# Tuning a minibinder against a Pvc16 N-terminal domain

A phenylalanine on a helix near the start of the target chain sits amid the site explored here, with strands and loops around it. The target is a Pvc16 N-terminal domain-containing protein from Pseudomonadota, and its partner is a helical minibinder of 68 residues.

Target sequence: MPLFSRLTALSHVIEKHATLPVRISRPDDAPGLFIWPWRIEEDSRVRNSPLPRLPGDAPLIRVPAPVIHFLVLAGTQLDEATIATLEAARLALLETPVFEAGNGRVSVAPAVMTAGELTDLFTAAAIPLRLCLAYTLRSSA

Starting binder: SDDDELSPAEEAALIQFFNQLLGMSPDEAREAKNRMLAQARSKAMRDEIRMAHRIVMGKAADEDERRS

Here is the predicted structure of the unmutated complex.
């Protein structure tokens, strides 16, 4: 499964528990939930593994092990419906932290983002700051 | 299927492209997308480039696709 297509499996996990439309994009004012991936990094645990040596002049190339940083957001208003929708998504990921994503299993873990990091992200995206949950998506062995 | 796999080089380029999009204006992002599409050698890579652009630009990507 291609890099971003694995996010479809993530959306199905959330939809199963939240029963609301889930979109994979930067948030807008539409109702439902957004999965907003905003950065991809190399998993440092894989980077530190030894690479096999090959004879000859060609260097070895490490295969990337991407970590997808994403936010889950709902509605623009801080009301009971918005909070309940986010809580349903949170519980879905808590109940199903590991799942199939086509070419293998993936895992989801809560991430910590400071207020400054969130402010910088929303400012860079030209989106007013709003209630969200932060996670990472990694390949699982 | 194997047709849907990206090479390591394609994946690295896609990740770099995605991470750079956040800081771009809609016009800059469209131009970067078009450069990436012109270099892409597989349908899988082109589909991922368009998805990355749509993810970051949202409704602006939808409007751009209709004008293309």
């Amino acid at each position: 499964m291609p890099l971003f297509s694995r996010l479809t499996a993530l959306s199905h996990v959330i939809e199963k528990h939240a029963t609301l439309p889930v979109r994979i994009s930067r948030p807008d004012d539409a109702p439902g939930l957004f999965i907003w991936p905003w950065r991809i990094e190399e998993d440092s645990r894989v980077r530190n593994s030894p690479l096999p040596r090959l004879p000859g002049d060609a260097p070895l190339i490490r295969v990337p092990a991407p970590v997808i940083h994403f936010l889950v957001l709902a509605g623009t208003q801080l009301d009971e419906a918005t909070i309940a929708t986010l809580e349903a998504a949170r519980l879905a990921l808590l109940e199903t932290p590991v799942f199939e994503a086509g070419n293998g299993r993936v895992s989801v873990a809560p991430a910590v983002m400071t207020a400054g990091e969130l402010t910088d992200l929303f400012t860079a995206a030209a989106i007013p700051l709003r209630l969200c949950l932060a996670y990472t998506l990694r390949s699982s062995a | 299927s194997d047709d849907d796999e990206l090479s390591p080089a394609e994946e690295a380029a896609l990740i770099q492209f995605f991470n750079q999009l956040l800081g771009m204006s809609p016009d800059e992002a469209r131009e970067a997308k078009n450069r990436m599409l012109a270099q892409a050698r597989s349908k899988a890579m082109r589909d991922e480039i368009r998805m990355a652009h749509r993810i970051v630009m949202g409704k602006a990507a939808d409007e751009d696709e209709r004008r293309s």

All structures and changes in binding described here are computed predictions, untested by measurement.

In the starting model, the binder's first and third helices meet around target Phe4. The first also reaches the strand holding target Pro37 to Ile40, while the third extends toward target Ile24 and Arg26. Every mutation is made in the binder, and each design is built on and compared with the reference, the best design so far.

## Glutamate 48 to leucine, valine 56 to aspartate

Q: In the third helix, Glu48 rests against target Pro2, Leu3 and Phe4, hydrogen bonding to the backbone of the latter two, while Val56 grazes target Arg26. What happens when they become leucine and aspartate?

A: The pair is predicted to be strongly deleterious, and no reliable binding pose emerges. Leucine cannot make glutamate's side-chain hydrogen bonds, a plausible cause, though the aspartate may contribute.

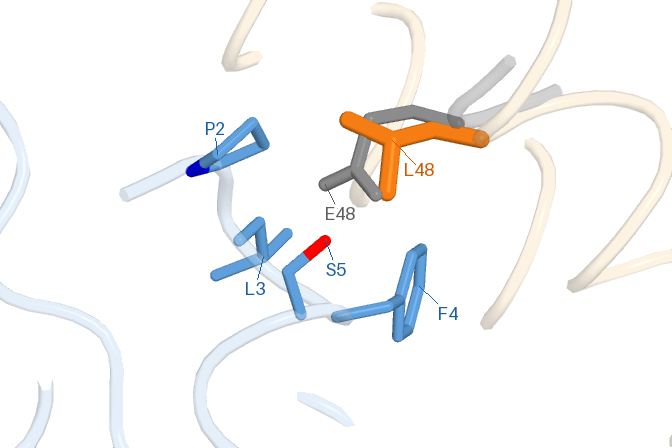
Glutamate 48 to leucine, overlaid on the earlier pose near target Pro2, Leu3 and Phe4, with the old side chain gray, the new one orange and target residues blue. These views use one predicted model apiece and draw its polar contacts as dashes; the description keeps to bonds found in a majority of the models.

## Arginine 54 to lysine

Q: Arg54, also in the third helix, only brushes target Ser25. Does lysine change anything?

A: The swap is predicted to be neutral, so the reference stays. Lysine keeps both the positive charge and the faint contact, which probably makes the two interchangeable here.

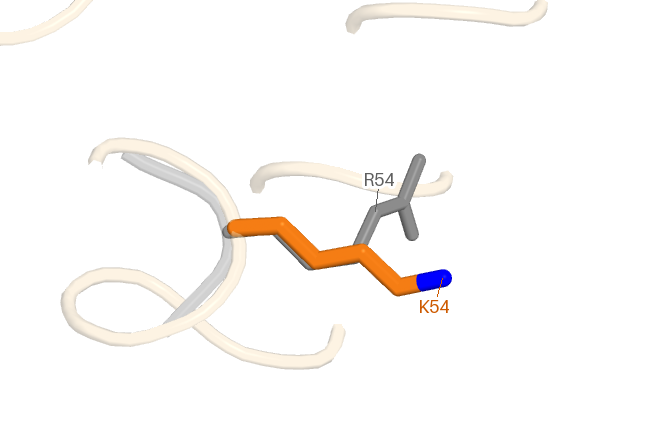
Arginine 54 to lysine, with no target residue near enough to draw.

## Glutamate 5 to valine, methionine 51 to phenylalanine

Q: Loop residue Glu5 hydrogen bonds to the backbone of target Met1, and third-helix Met51 leans on target Phe4. How do valine and phenylalanine fare?

A: Together they are predicted to be neutral and are not kept. Val5 loses the hydrogen bond, while Phe51 reaches target Ile24 as well as Phe4. A loss and a gain may cancel, or neither may matter much.

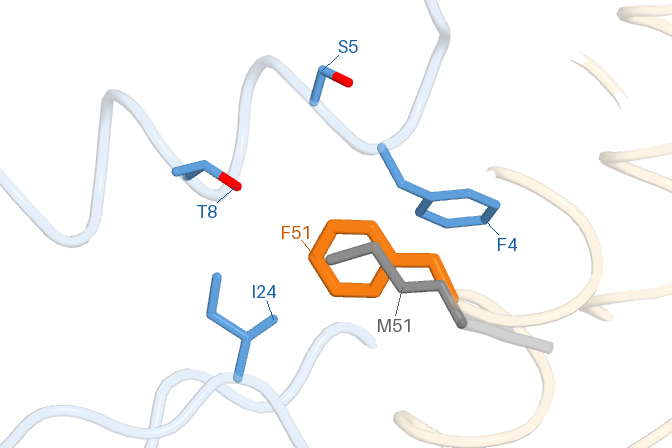
Methionine 51 to phenylalanine, beside target Phe4, Ser5, Thr8 and Ile24.

## Leucine 14 to lysine

Q: Leu14, in the first helix, lies against target Leu3 and Phe4. What does lysine do there?

A: A strongly deleterious effect is predicted. The binder can no longer be placed with confidence, probably because pressing a charge against these greasy side chains costs it water without offering a partner.

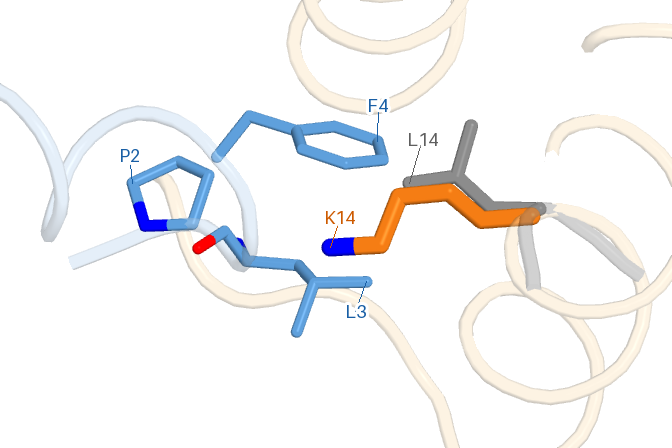
Leucine 14 to lysine, overlaid on the earlier pose near target Pro2, Leu3 and Phe4.

## Arginine 54 to proline

Q: Arg54 still makes its glancing contact with target Ser25. What if it becomes proline?

A: This mutation is predicted to be deleterious, and the pose becomes uncertain. Since lysine is tolerated, the likely trouble is proline's backbone, which lacks the amide hydrogen a helix uses and may distort the neighboring interface positions.

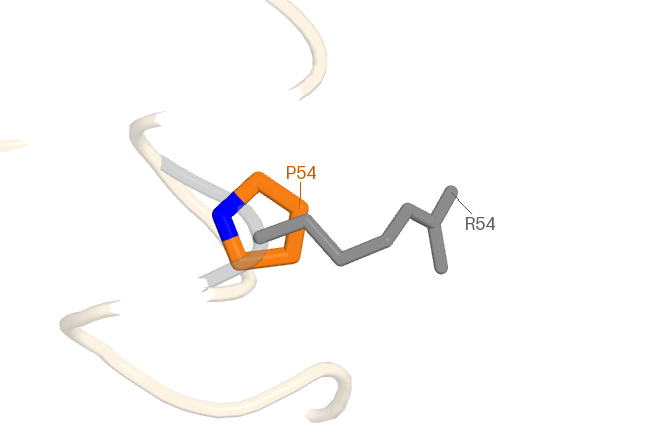
Arginine 54 to proline, with no target residue close enough to show.

## Glutamate 11 to alanine, leucine 22 to methionine

Q: Along the first helix, Glu11 skims target Leu3, Pro64 and Pro66, and Leu22 sits against target Ala125. What comes of alanine and methionine?

A: The predicted effect is neutral, leaving the reference unchanged. Ala11 only grazes target Pro64, Met22 shifts to target Trp38, and binder Pro8 picks up target Ile61 and Val63. The contacts seem to be rearranged without net gain.

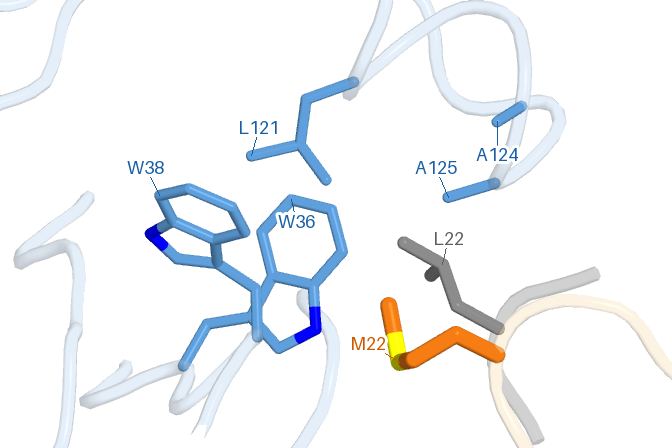
Leucine 22 to methionine, among target Trp36, Trp38, Leu121, Ala124 and Ala125.

## Methionine 51 to isoleucine

Q: Met51 covers part of target Phe4. How does isoleucine compare?

A: It is predicted to be beneficial, and this design becomes the reference. Ile51 touches the same target residue, so new partners do not explain the gain. A less flexible hydrophobic side chain may fit the ring more snugly or give up less freedom on binding.

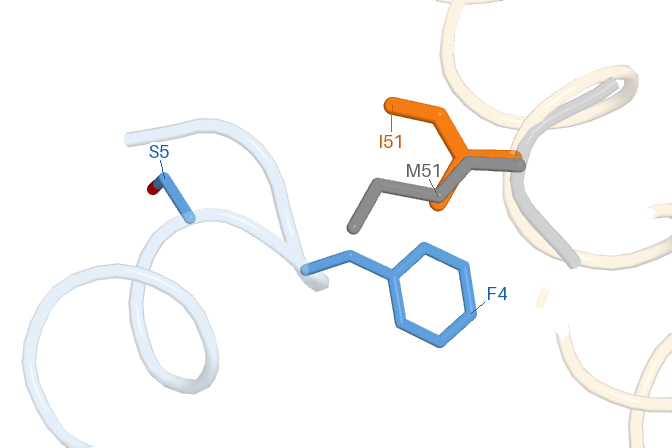
Methionine 51 to isoleucine, next to target Phe4 and Ser5.

## Glutamate 5 to aspartate, methionine 57 to leucine

Q: In the new reference, Glu5 lightly touches target Met1 and Asn103, and third-helix Met57 brushes target Arg26. Do aspartate and leucine make a difference?

A: They are predicted to be neutral and are left behind. Asp5 hydrogen bonds to the backbone of target Met1, and Leu57 remains peripheral. A bond between two potentially mobile chain ends may be worth little.

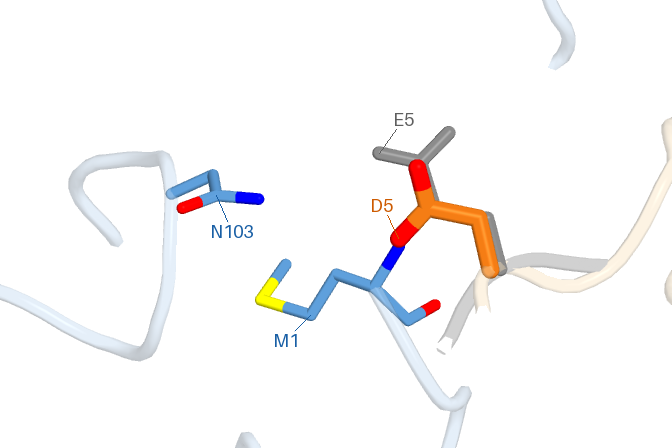
Glutamate 5 to aspartate, with target Met1 and Asn103.

## Leucine 6 to phenylalanine, leucine 22 to phenylalanine

Q: Loop residue Leu6 scarcely reaches target Leu3, while Leu22 now nestles against target Leu121, Ala124 and Ala125. What if both become phenylalanine?

A: The combination is predicted to be strongly deleterious. Phe6 meets target Pro2, and Phe22 trades the target's helical patch for Trp36 and Trp38. The ring may be too bulky for leucine's niche, but either mutation could be responsible.

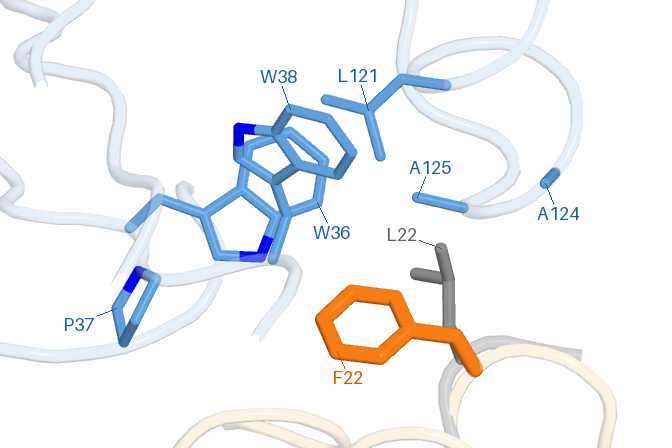
Leucine 22 to phenylalanine, near target Trp36, Trp38, Leu121, Ala124 and Ala125.

## Glutamate 48 to serine

Q: Glu48 lies along target Pro2 and Leu3 and hydrogen bonds to the backbone of target Leu3 and Phe4. How does serine perform?

A: Serine is predicted to be deleterious. It just grazes target Phe4 and loses the hydrogen bonds, although binder Ile15 gains contact with target Pro66. Backbone amides at the start of a helix suit a carboxylate, and the uncharged serine is probably too short to reach them.

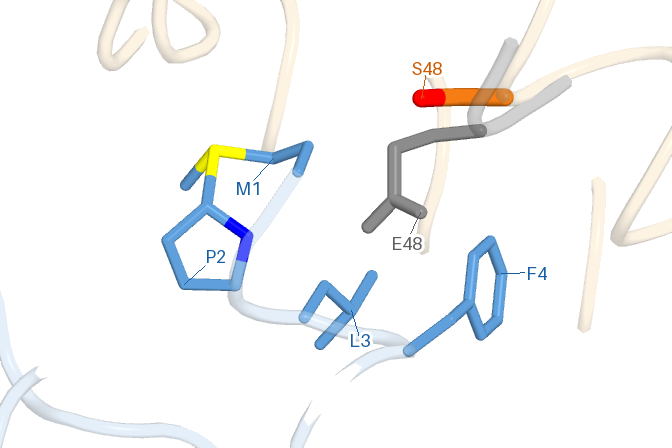
Glutamate 48 to serine, beside target Met1, Pro2, Leu3 and Phe4.

## Valine 56 to glycine

Q: Val56 has only a marginal contact with target Arg26. What follows when glycine removes the side chain?

A: The change is predicted to be beneficial, and Gly56 joins Ile51 in the reference. Its own contact stays slight, but binder Leu22 gains a backbone hydrogen bond to target Arg26 and packing against target Trp36. Binder Phe18 and Glu48 lose packing against target Arg39 and Leu3, respectively. Removing valine may let the binder settle differently around the arginine.

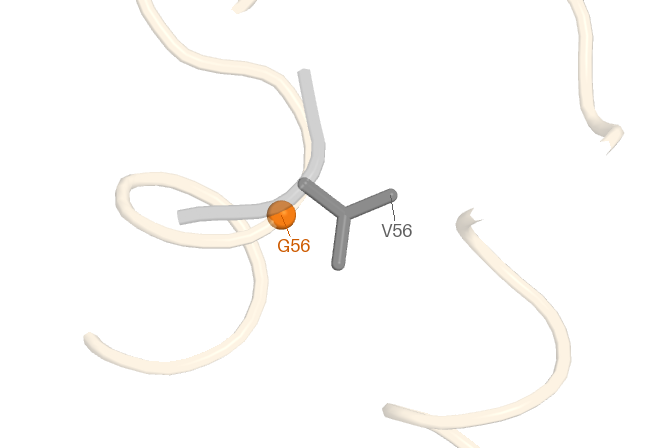
Valine 56 to glycine, with no target residue within drawing distance.

## Phenylalanine 18 to tyrosine, isoleucine 55 to phenylalanine

Q: First-helix Phe18 contacts target Phe4, Pro37 and Ile40. Third-helix Ile55 contacts target Phe4, Ile24 and Pro37, and its backbone hydrogen bonds to that of target Arg26. What do tyrosine and phenylalanine bring?

A: This design is predicted to be strongly deleterious, with no dependable pose. Both mutations add bulk to the hydrophobic center, and tyrosine adds a polar hydroxyl. Crowding is plausible, though their effects cannot be separated.

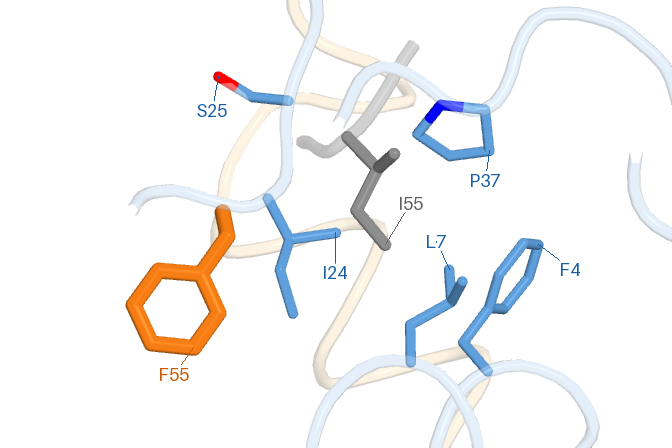
Isoleucine 55 to phenylalanine, overlaid on the earlier pose near target Phe4, Leu7, Ile24 and Pro37.

## Glutamate 11 to glutamine, isoleucine 15 to leucine

Q: Glu11 skims target Leu3 and Pro66, while Ile15, a turn along, presses on target Leu3 and Ile40. How do glutamine and leucine compare?

A: The pair is predicted to be neutral, and the reference holds. Both new residues pack against target Pro66, and Leu15 also adds target Glu41, but binder Leu14 loses target Phe4. Extra contact at the rim apparently offers little overall.

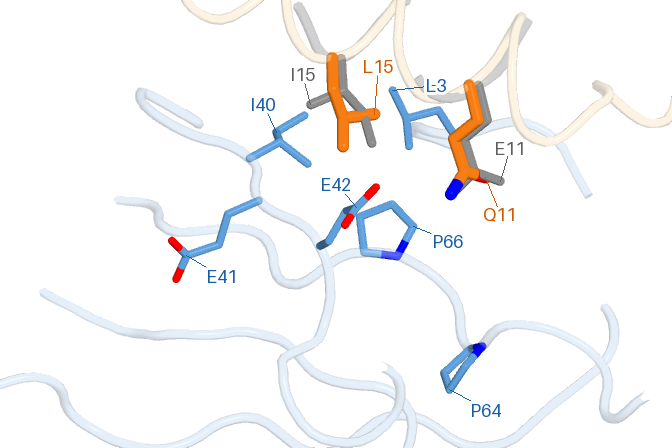
Isoleucine 15 to leucine and glutamate 11 to glutamine, with target Leu3, Ile40, Glu41 and Pro66.

## Glycine 56 to histidine

Q: Gly56 sits just within reach of target Arg26. What happens with histidine in its place?

A: A neutral result is predicted, so glycine stays. His56 makes a backbone hydrogen bond to target Arg26, while binder Leu22 loses its own, along with its contact with target Trp36. Packing is gained elsewhere on target Leu3, Ser25 and Arg39. Since histidine matches glycine, the earlier gain may owe more to removing valine's branched shape than to smallness.

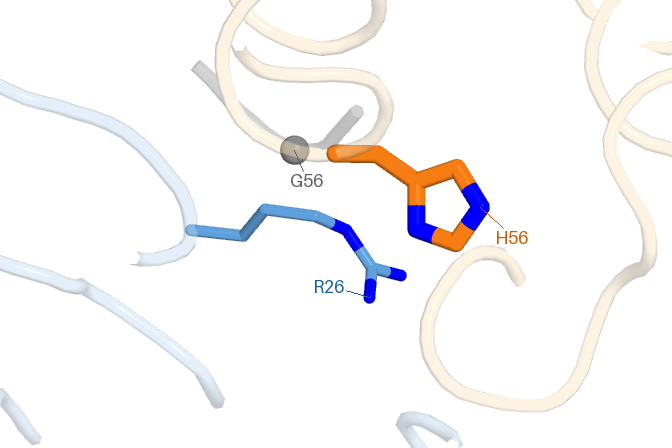
Glycine 56 to histidine, beside target Arg26.

## Aspartate 4 to valine, histidine 53 to tyrosine

Q: Neither Asp4, in the binder's opening loop, nor His53, in its third helix, touches the target consistently. Do valine and tyrosine matter?

A: Together they are predicted to be beneficial, and both enter the reference. Neither makes a lasting target contact, and binder Leu14 loses its packing against target Phe4. The contacts do not explain this gain, and neither mutation can be credited alone.

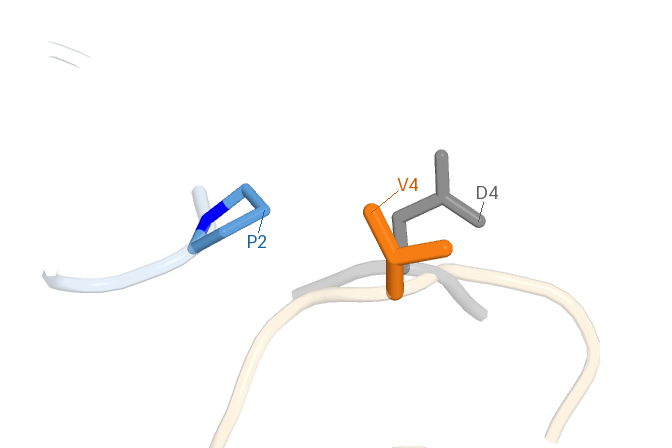
Aspartate 4 to valine, with target Pro2.

## Glutamate 48 to phenylalanine

Q: Glu48 now rests on target Pro2 and hydrogen bonds to the backbone of target Leu3. What does phenylalanine do here?

A: It is predicted to be strongly deleterious, leaving no trustworthy pose. The ring cannot replace the hydrogen bond. Alongside the serine and leucine designs, this suggests that the position needs both reach and a hydrogen bond acceptor.

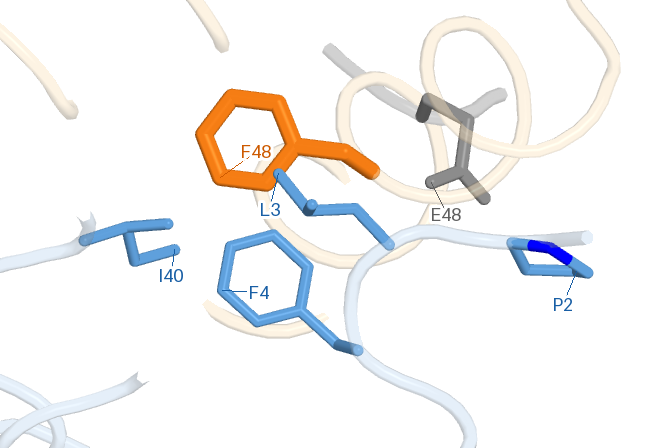
Glutamate 48 to phenylalanine, overlaid on the earlier pose near target Pro2, Leu3, Phe4 and Ile40.

## Phenylalanine 18 to valine

Q: Phe18 spans target Phe4, Pro37 and Ile40. How does valine fare?

A: The substitution is predicted to be deleterious and is not kept. Val18 retains target Phe4 and Ile40 but misses Pro37. Binder Ile15 also loses target Leu3, and binder Leu21 loses a backbone hydrogen bond to target Arg26. Valine probably underfills the space, loosening nearby contacts.

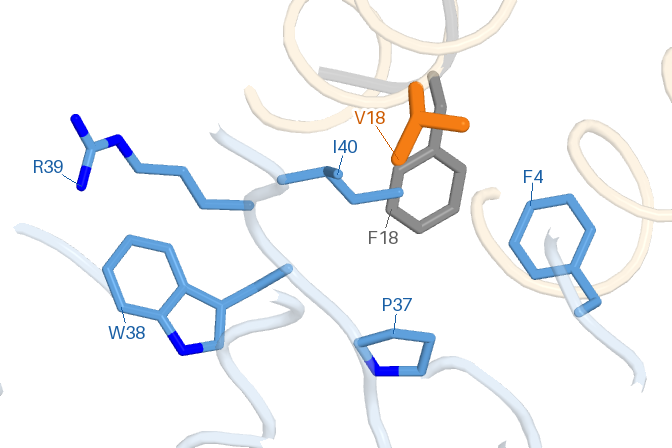
Phenylalanine 18 to valine, among target Phe4, Pro37, Trp38, Arg39 and Ile40.

## What this target wants from a binder

The best design carries aspartate 4 to valine, methionine 51 to isoleucine, histidine 53 to tyrosine and valine 56 to glycine. Relative to the start, the set is predicted to be strongly beneficial, and its interface is modelled with confidence.

Final binder: SDDVELSPAEEAALIQFFNQLLGMSPDEAREAKNRMLAQARSKAMRDEIRIAYRIGMGKAADEDERRS

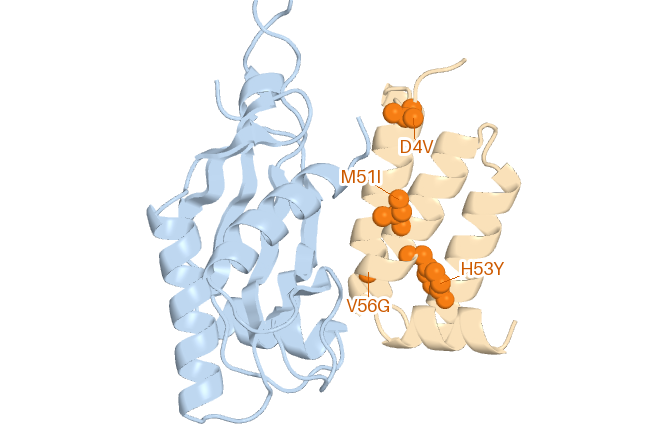
The final complex, with the target pale blue, the binder pale orange and side chains that differ from the start as orange spheres.

The predictions favor a closely fitted hydrophobic cradle around target Phe4, built from binder Phe18, Ile51, Ala52 and Ile55. Phenylalanine does better than valine at position 18, and isoleucine better than methionine at 51. Beside the cradle, the binder's aliphatic Leu14 and Ile15 cover target Leu3, while its Leu22 fits against target Trp36, Leu121, Ala124 and Ala125.

Polar contacts frame this patch. The best supported is binder Glu48, whose long acidic side chain reaches the backbone of target Leu3. In the final model, binder Asn19 also bonds to the backbone of target Ile40, binder Lys59 lies against target Asp28, and target Arg26 is held by backbone hydrogen bonds from binder Leu21, Leu22, Ile55 and Gly56. Glycine or histidine is preferred over valine at 56, and binder Val4 and Tyr53 are favored as a pair for reasons that remain unclear.

The predictions argue against lysine at binder position 14, proline within the third helix, and short or nonpolar replacements for Glu48. On the less direct evidence of paired mutations, they also argue against larger aromatic side chains at binder positions 18, 22 and 55.